The starting design was a 73-residue minibinder that lay against its target, a probable Fe(2+)-trafficking protein from Gammaproteobacteria, mainly through its second and third helices. All structures and binding outcomes described here were computed, not measured.

Target sequence: MTETFNPQANTVFCRKYQQDLPKMPHPPFPNKIGQGLQETVSDKAWKEWLEHQTMLINENHLSMMDPEAKKFLTEQRDKFMDNQDYERPQGWTPENKG

Starting design: MISIEEIVARLAKLLSNGDAEEIAELIEDLRSYIFADDDDDDDDEEYKILVQIFEKLNRIYYRYLRRRRRRRR

The two are predicted to dock like this:
Amino acid sequence: MTETFNPQANTVFCRKYQQDLPKMPHPPFPNKIGQGLQETVSDKAWKEWLEHQTMLINENHLSMMDPEAKKFLTEQRDKFMDNQDYERPQGWTPENKG
Amino acid sequence: MISIEEIVARLAKLLSNGDAEEIAELIEDLRSYIFADDDDDDDDEEYKILVQIFEKLNRIYYRYLRRRRRRRR
Repeated sequence: MTETFNPQANTVFCRKYQQDLPKMPHPPFPNKIGQGLQETVSDKAWKEWLEHQTMLINENHLSMMDPEAKKFLTEQRDKFMDNQDYERPQGWTPENKG
Repeated sequence: MISIEEIVARLAKLLSNGDAEEIAELIEDLRSYIFADDDDDDDDEEYKILVQIFEKLNRIYYRYLRRRRRRRR
């Protein structure tokens, strides 16, 4: 994506994959945190986080009415995007492992 | 900008044609609302309804993810 002809600027350097990938069409949250994620995380990585989050919520029986659950998910999101030691659901396996 | 009426309409469509991609899309829109709100909204009846819908959709999507993984041809 360095100097290619791209008038829409539809790619972002994804911190998870360390390469230029298609960016999210909209910030995932309507605030500065969402804008920062849109500028640092690809649409692909975000979609994978959505699946991971769904597994975490169900495997850990998290309630979104519980502020500690929301804090836990935020921390796991950041770890997931940095490929750090994040909590993995027991049955979760990445779809593309090659 | 989340509207309850829009969410209910999308849910009704999903119940008639429950494509996993449409479910994931609705989950993401609800998540943006649930995680973006200030702490002042947790007593709101609309918020509670949206959380209930979110949790139900997450359960459905979870079953899809589990089933997809077991189908390993």

Residues belong to the binder unless labelled as the target's. On helix 2, F35 sat among target F29, M64, K70 and L73, with I34 beside it, while R31 lay along target F29, W46 and L50. On helix 3, Y47, V51, F54 and E55 gathered around target M64 and M65. Further along, N58, Y61, Y62 and L65 followed the target helix from E51 to E59, and R68 formed a salt bridge with target E51.

The first mutant combined A36I, F54I, N58Q and R69W, and its predicted binding was greatly reduced. No reliable complex emerged, so the new contacts could not be read. F54 had rested against target I57 and M64, and a shorter, branched isoleucine may have filled that space poorly, though the other mutations could also have been responsible. The starting design remained the reference, the best design to date and the parent of the next mutant.

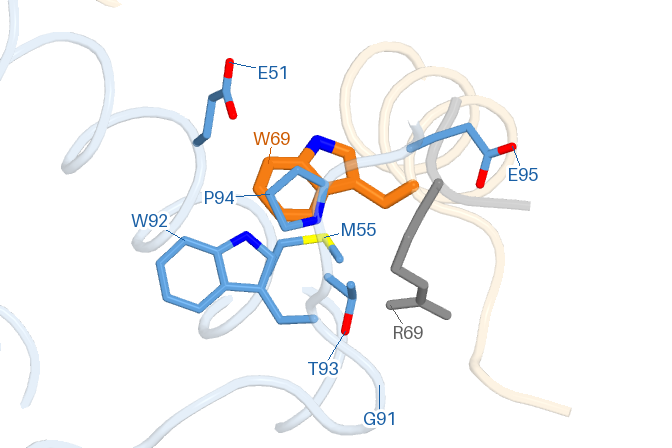
R69W near target M55, G91 and T93, with the old side chain in gray, the new one in orange and target residues in blue. Throughout, dashed lines are the polar contacts of just the one model drawn; the text follows the consensus of the predictions, so the two can differ.

Y47Q, E55K, L65Y and R68Q also reduced predicted binding sharply and left the binder without a dependable placement. The original residues had supplied hydrogen bonds to target K70 and the target M64 backbone, nonpolar contact with target T54 and M55, and the salt bridge to target E51. With all of these disturbed together, no single cause stood out.

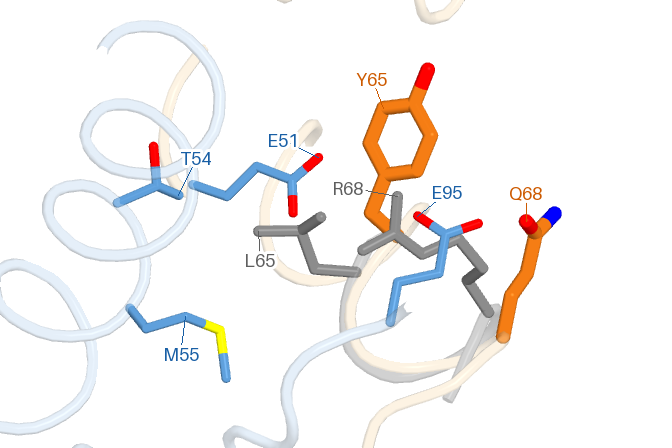
L65Y and R68Q laid onto the earlier pose, beside target E51, T54 and M55.

With R31N, A36T and R66L, predicted binding improved. N31 kept the hydrogen bond to target Q53 and the contact with target L50, while giving up target F29 and W46. T36 still met target P30, and L66 only grazed target M55. Elsewhere, S32 gained a hydrogen bond to the target P28 backbone and E55 gained one to target S63, although E28 lost its bond to target W46. A compact amide may have let helix 2 settle better than a long arginine did, but its effect was not isolated. This mutant became the reference.

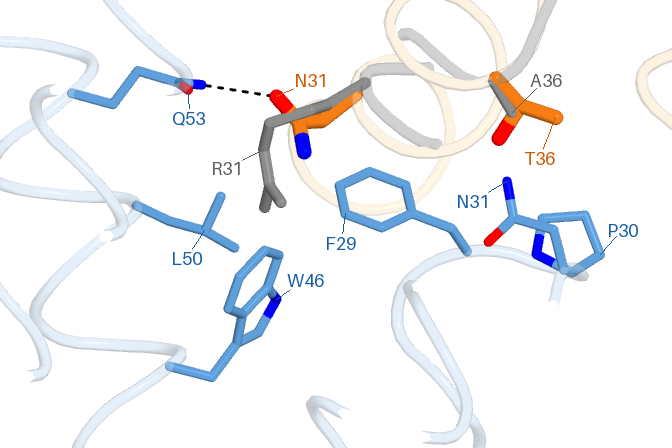
R31N and A36T with target F29, P30, W46, L50 and Q53.

Predicted binding was essentially unchanged by D42N, K48Y, Y61L and R69F. L61 kept contact with target T54 but, lacking a hydroxyl, lost the hydrogen bond to target E51. F69 reached target M55, Y48 lay against target M65 as the lysine had, and N42 stayed clear. Gains and losses may have cancelled, and the reference was kept.

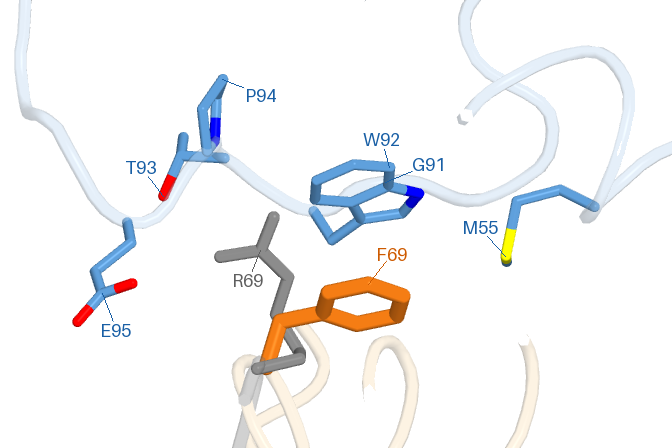
R69F near target M55 and the target loop from G91 to E95.

D42E, Q52E and N58Q likewise left predicted binding about level. Q58, one methylene longer than asparagine, preserved the hydrogen bonds to target T54 and N58 and also reached target I57. The two glutamates had little or no contact with the target. None of these mutations was carried forward at this point.

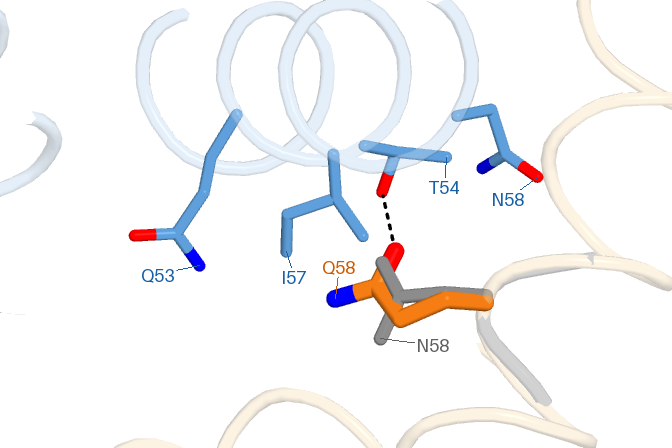
N58Q among target Q53, T54, I57 and N58.

The mutant carrying F35M, D37P and N58Q showed no clear change in predicted binding and was set aside. M35 still touched target F29, K70 and L73, losing target M64, which suggested that a long, flexible nonpolar chain could do much of the ring's work. P37 brushed target N31 and I33. Q58 again reached target I57, while F54 lost contact with it.

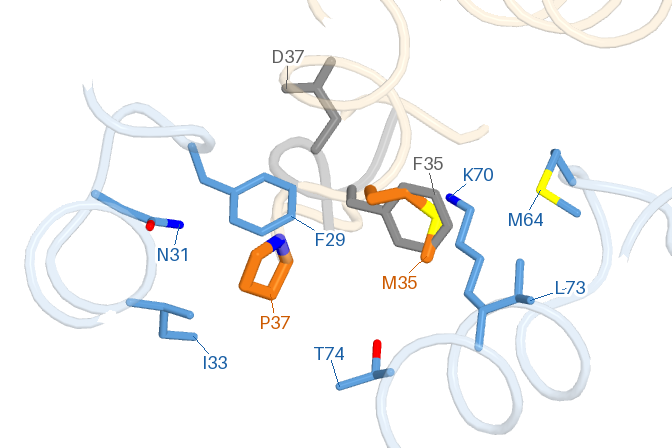
F35M and D37P with target F29, N31, I33, K70 and L73.

A large reduction in predicted binding followed S32Q, I34E, Y62K and R68Y, and no trustworthy complex was obtained. I34E put a charge where a nonpolar side chain had met target M64. Y62K removed a ring that had spanned target M55, N58 and E59, and R68Y removed the partner of target E51. Any of these could have been costly, as could the change at S32, which had bonded to the target P28 backbone.

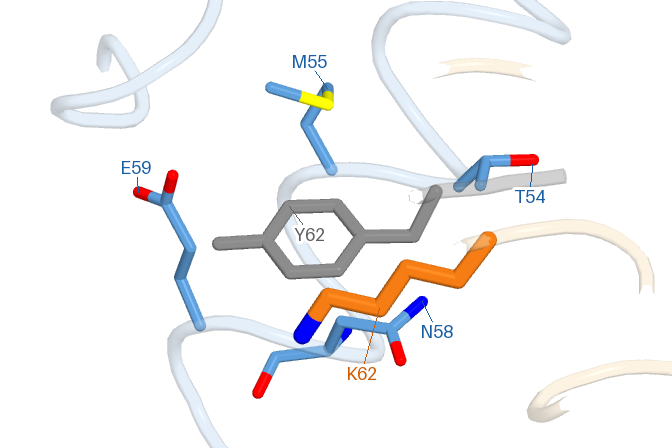
Y62K laid onto the earlier pose, beside target M55, N58 and E59.

S32A, K48R, E55A and N58Q made little difference to predicted binding, so the reference stood. The alanines gave up hydrogen bonds to target S63 and to the backbone of target P28 and M64, and R48 only skimmed target M65. Those bonds appeared dispensable here, unless the reach of Q58 to target I57 made up for them.

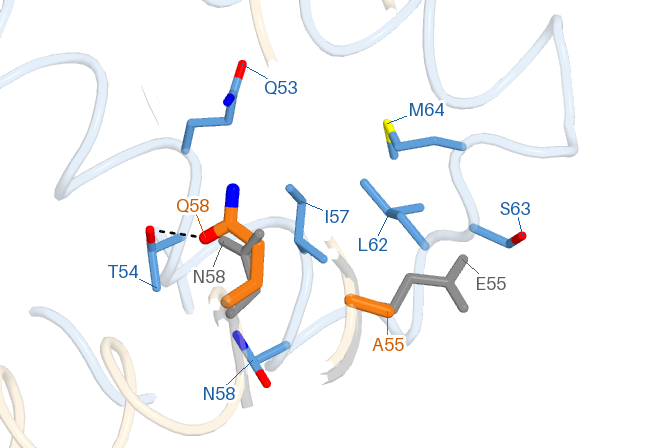
N58Q and E55A with target T54, I57, N58, S63 and M64.

For I27V, V51A and R69A, predicted binding was again effectively unchanged. A51 retained only faint contact with target M64 and M65, and V27 and A69 were marginal to the interface. F35 picked up target Q53, while Y61 lost its bond to target E51. The smaller side chains seemed tolerated but were not adopted.

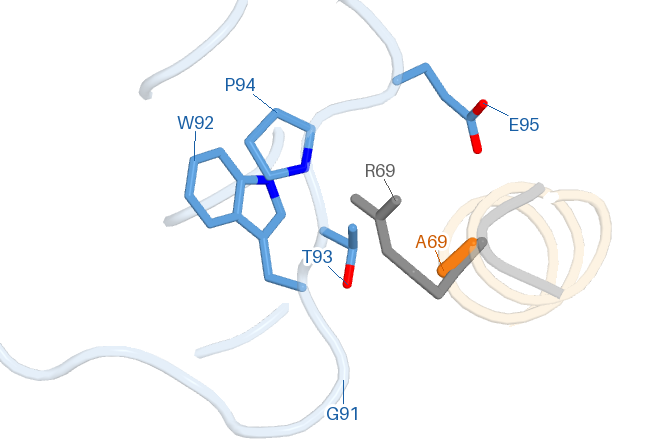
R69A beside the target loop containing G91, W92 and T93.

Mutating helix 2 with E28I, N31L, S32I and I34D reduced predicted binding severely. L31 could not hydrogen-bond to target Q53, and D34 lost both the contact with target M64 and the backbone bond to target K70. F35 also came away from target F29. Although I28 and I32 touched target L50 and P30, their nonpolar surface apparently could not replace what was lost.

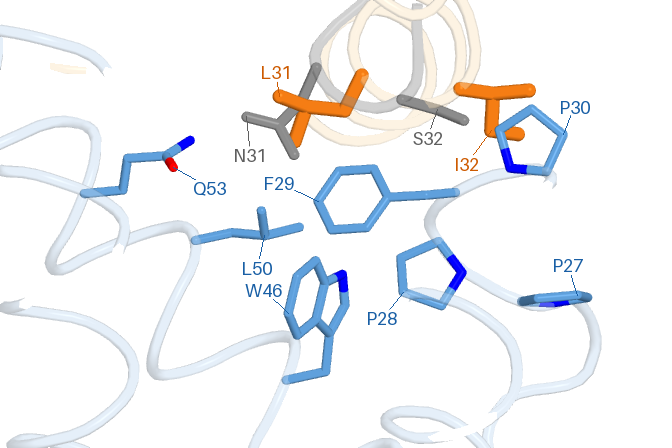
N31L and S32I with target P28, F29, P30, L50 and Q53.

Next came S32E, D42L, N58Q and R72Q, which improved predicted binding. E32 lay against target P30 in place of serine's bond to the target P28 backbone, Q58 reached target I57, and F35 gained target Q53. L42 and Q72 made no lasting contact. Since N58Q had brought no gain in earlier combinations, the benefit may have depended on E32 or on the set as a whole. All four were carried into the new reference.

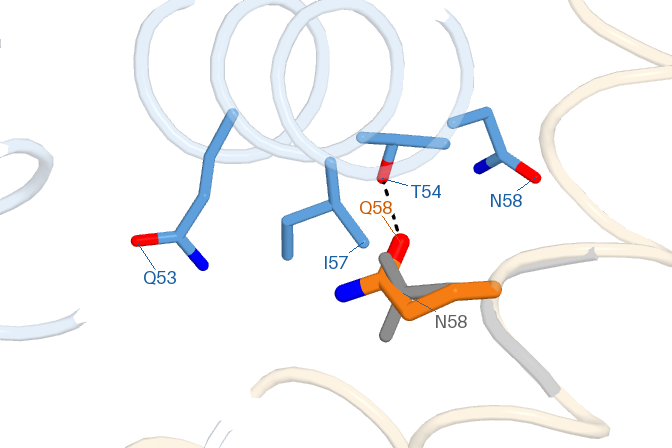
N58Q facing target T54, I57 and N58.

Predicted binding was reduced by F35L, K48Y, Y61L and L66I. L35 held only target M64 and K70, losing target F29, Q53 and L73. L61 again lost target E51, Y48 met target M65, and I66 stayed peripheral. K48Y and Y61L had already appeared in a neutral mutant, so the shorter reach of leucine at position 35 was the likeliest cause.

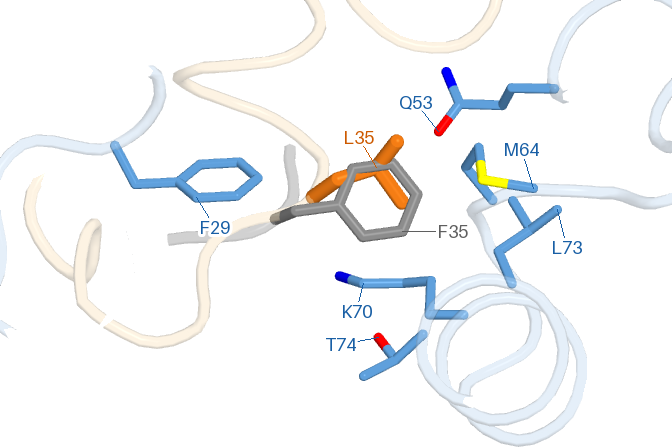
F35L among target F29, Q53, M64, K70 and L73.

E32W, F35A, F54T and L66W brought a steep reduction in predicted binding, and the binder moved to a different position on the target. A35 touched only target K70, T54 lost target I57 and M64, and N31 no longer bonded to target Q53. W32 met target F29 and P30, and W66 just reached target E59, but these outlying rings did not appear to compensate for the two removed from the centre.

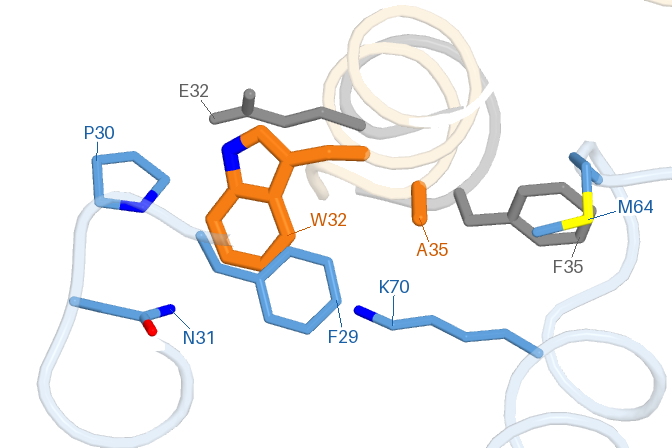
F35A and E32W near target F29, P30 and K70, with the old binder laid onto the new pose.

With I34Y, K48R, L65E and R68H, predicted binding was reduced. Y34 added a hydrogen bond to the target M64 backbone, but F35 and Y47 lost their contacts with that residue, perhaps through crowding. R48 barely reached target M65. Neither E65 nor H68 engaged the target, so the contact with target T54 and M55 and the salt bridge to target E51 were gone from those positions. A glutamate at 65 may also have been repelled by target E51.

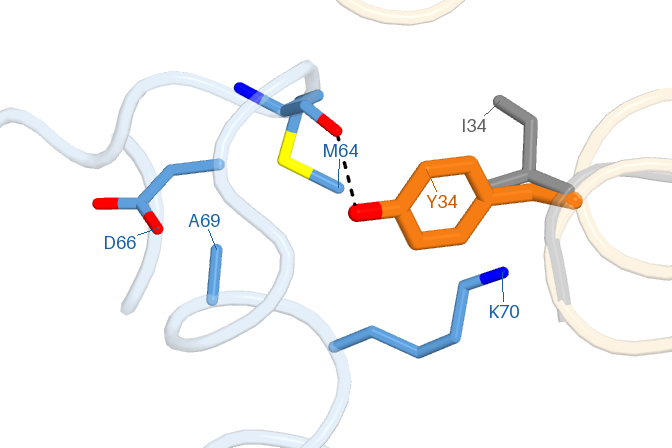
I34Y beside target M64, D66, A69 and K70.

The combination of M1S, F54Y, K56T and Y61Q improved predicted binding and became the reference. Y54 kept its ring against target I57 and M64, and its hydroxyl added a hydrogen bond to target Q53. S1 and T56 made no sustained contact, S1 having given up target P30, and Q61 kept target T54 but lost target E51. As the only contact gained, the tyrosine's bond was the most plausible source of the improvement.

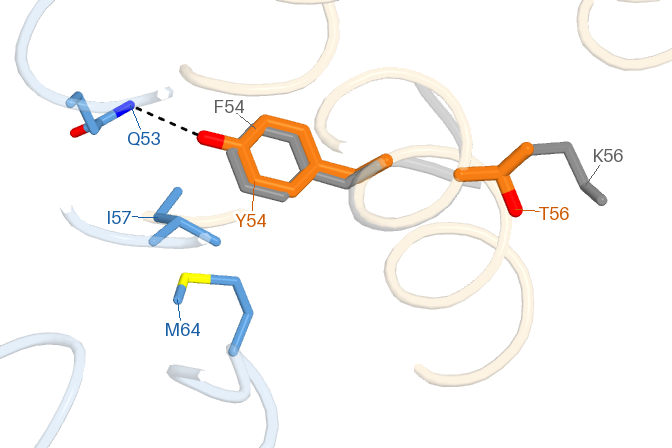
F54Y and K56T, with target Q53, I57 and M64.

L42E, K48R and the reversion Y54F reduced predicted binding. F54 lost the bond to target Q53 and the contact with target I57, from which Q58 also withdrew. E42 and R48 moved closer to target M65, without evident benefit. This supported a role for the hydroxyl at position 54, though the accompanying mutations kept it from being a clean test.

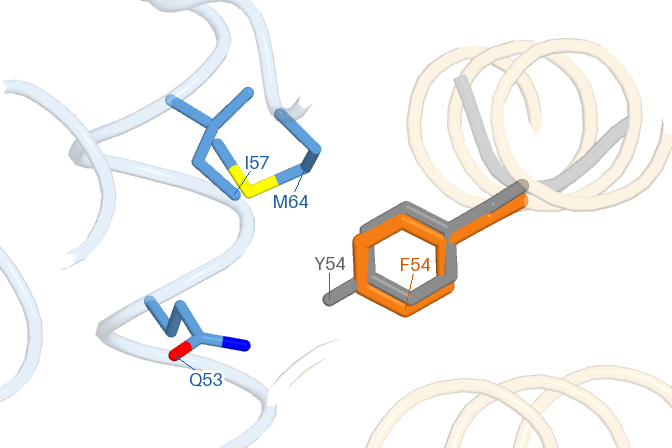
Y54F with target Q53, I57 and M64.

Predicted binding was heavily reduced for F35E, E55T, R59L and R68K, with no credible bound arrangement. F35E introduced a carboxylate where a ring had met target F29 and L73, probably a poor match despite the nearby target K70. T55 and K68 were shorter than the residues that had reached the target M64 backbone and target E51, whereas R59 had scarcely been involved.

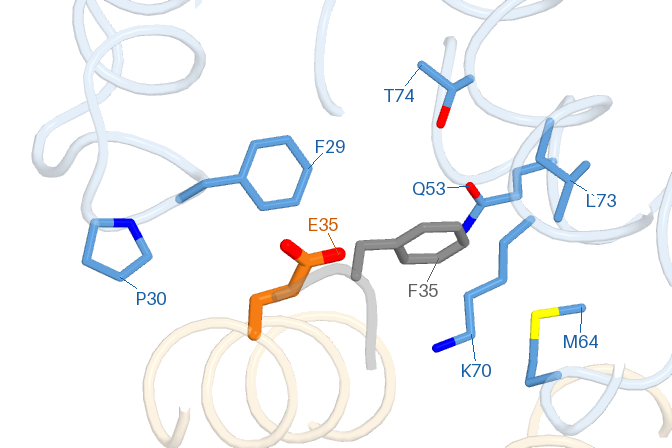
F35E laid onto the earlier pose, among target F29, Q53, K70 and L73.

After E28I, E32D and E55A, predicted binding was reduced. I28 and D32 still touched target L50 and P30, but A55 lost the bond to the target M64 backbone, and both N31 and Y54 lost their bonds to target Q53. E55A had been tolerated in an earlier mutant, so the helix 2 mutations may have disturbed the fit around target Q53.

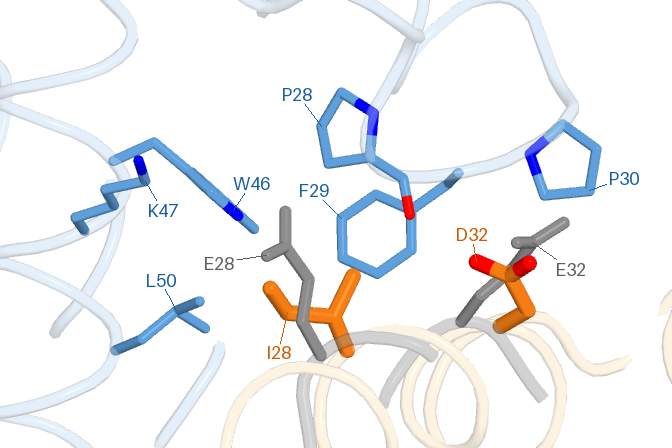
E32D and E28I with target P28, P30, K47 and L50.

The best design overall was the reference formed by M1S, F54Y, K56T and Y61Q, which also inherited R31N, A36T, R66L, S32E, D42L, N58Q and R72Q. Its interface was modelled with confidence, and its predicted binding was greatly improved over the start.

Final design: SISIEEIVARLAKLLSNGDAEEIAELIEDLNEYIFTDDDDDLDDEEYKILVQIYETLQRIQYRYLLRRRRRQR

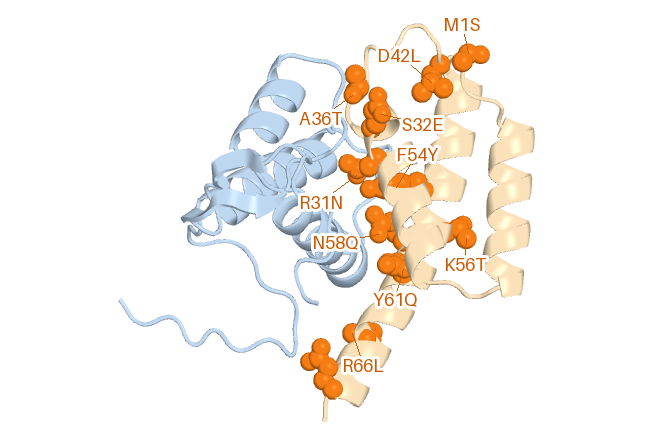
The final complex, with the target in pale blue, the binder in pale orange and side chains that differ from the start as orange spheres.

Although mutations were always tested in groups, the predictions favored a nonpolar centre edged with hydrogen bonds. Position 35 suited phenylalanine, or methionine, against target F29, K70 and L73, and position 34 suited isoleucine against target M64. Position 54 favored tyrosine, with its ring against target I57 and M64 and its hydroxyl joining N31 in bonding to target Q53. Y47 and E55 bonded to the target M64 backbone, while E28 and E32 rested on target L50 and P30. Along the target helix, the favored design used Q58 at target T54 and I57, Y62 and L65 over target M55, and R68 opposite target E51. Positions 42, 48, 51, 61 and 69 were more forgiving. The predictions argued against small or acidic residues at 35, acidic residues at 34 or 65, removing the ring at 54, replacing R68, and losing the hydrogen bonds to target Q53.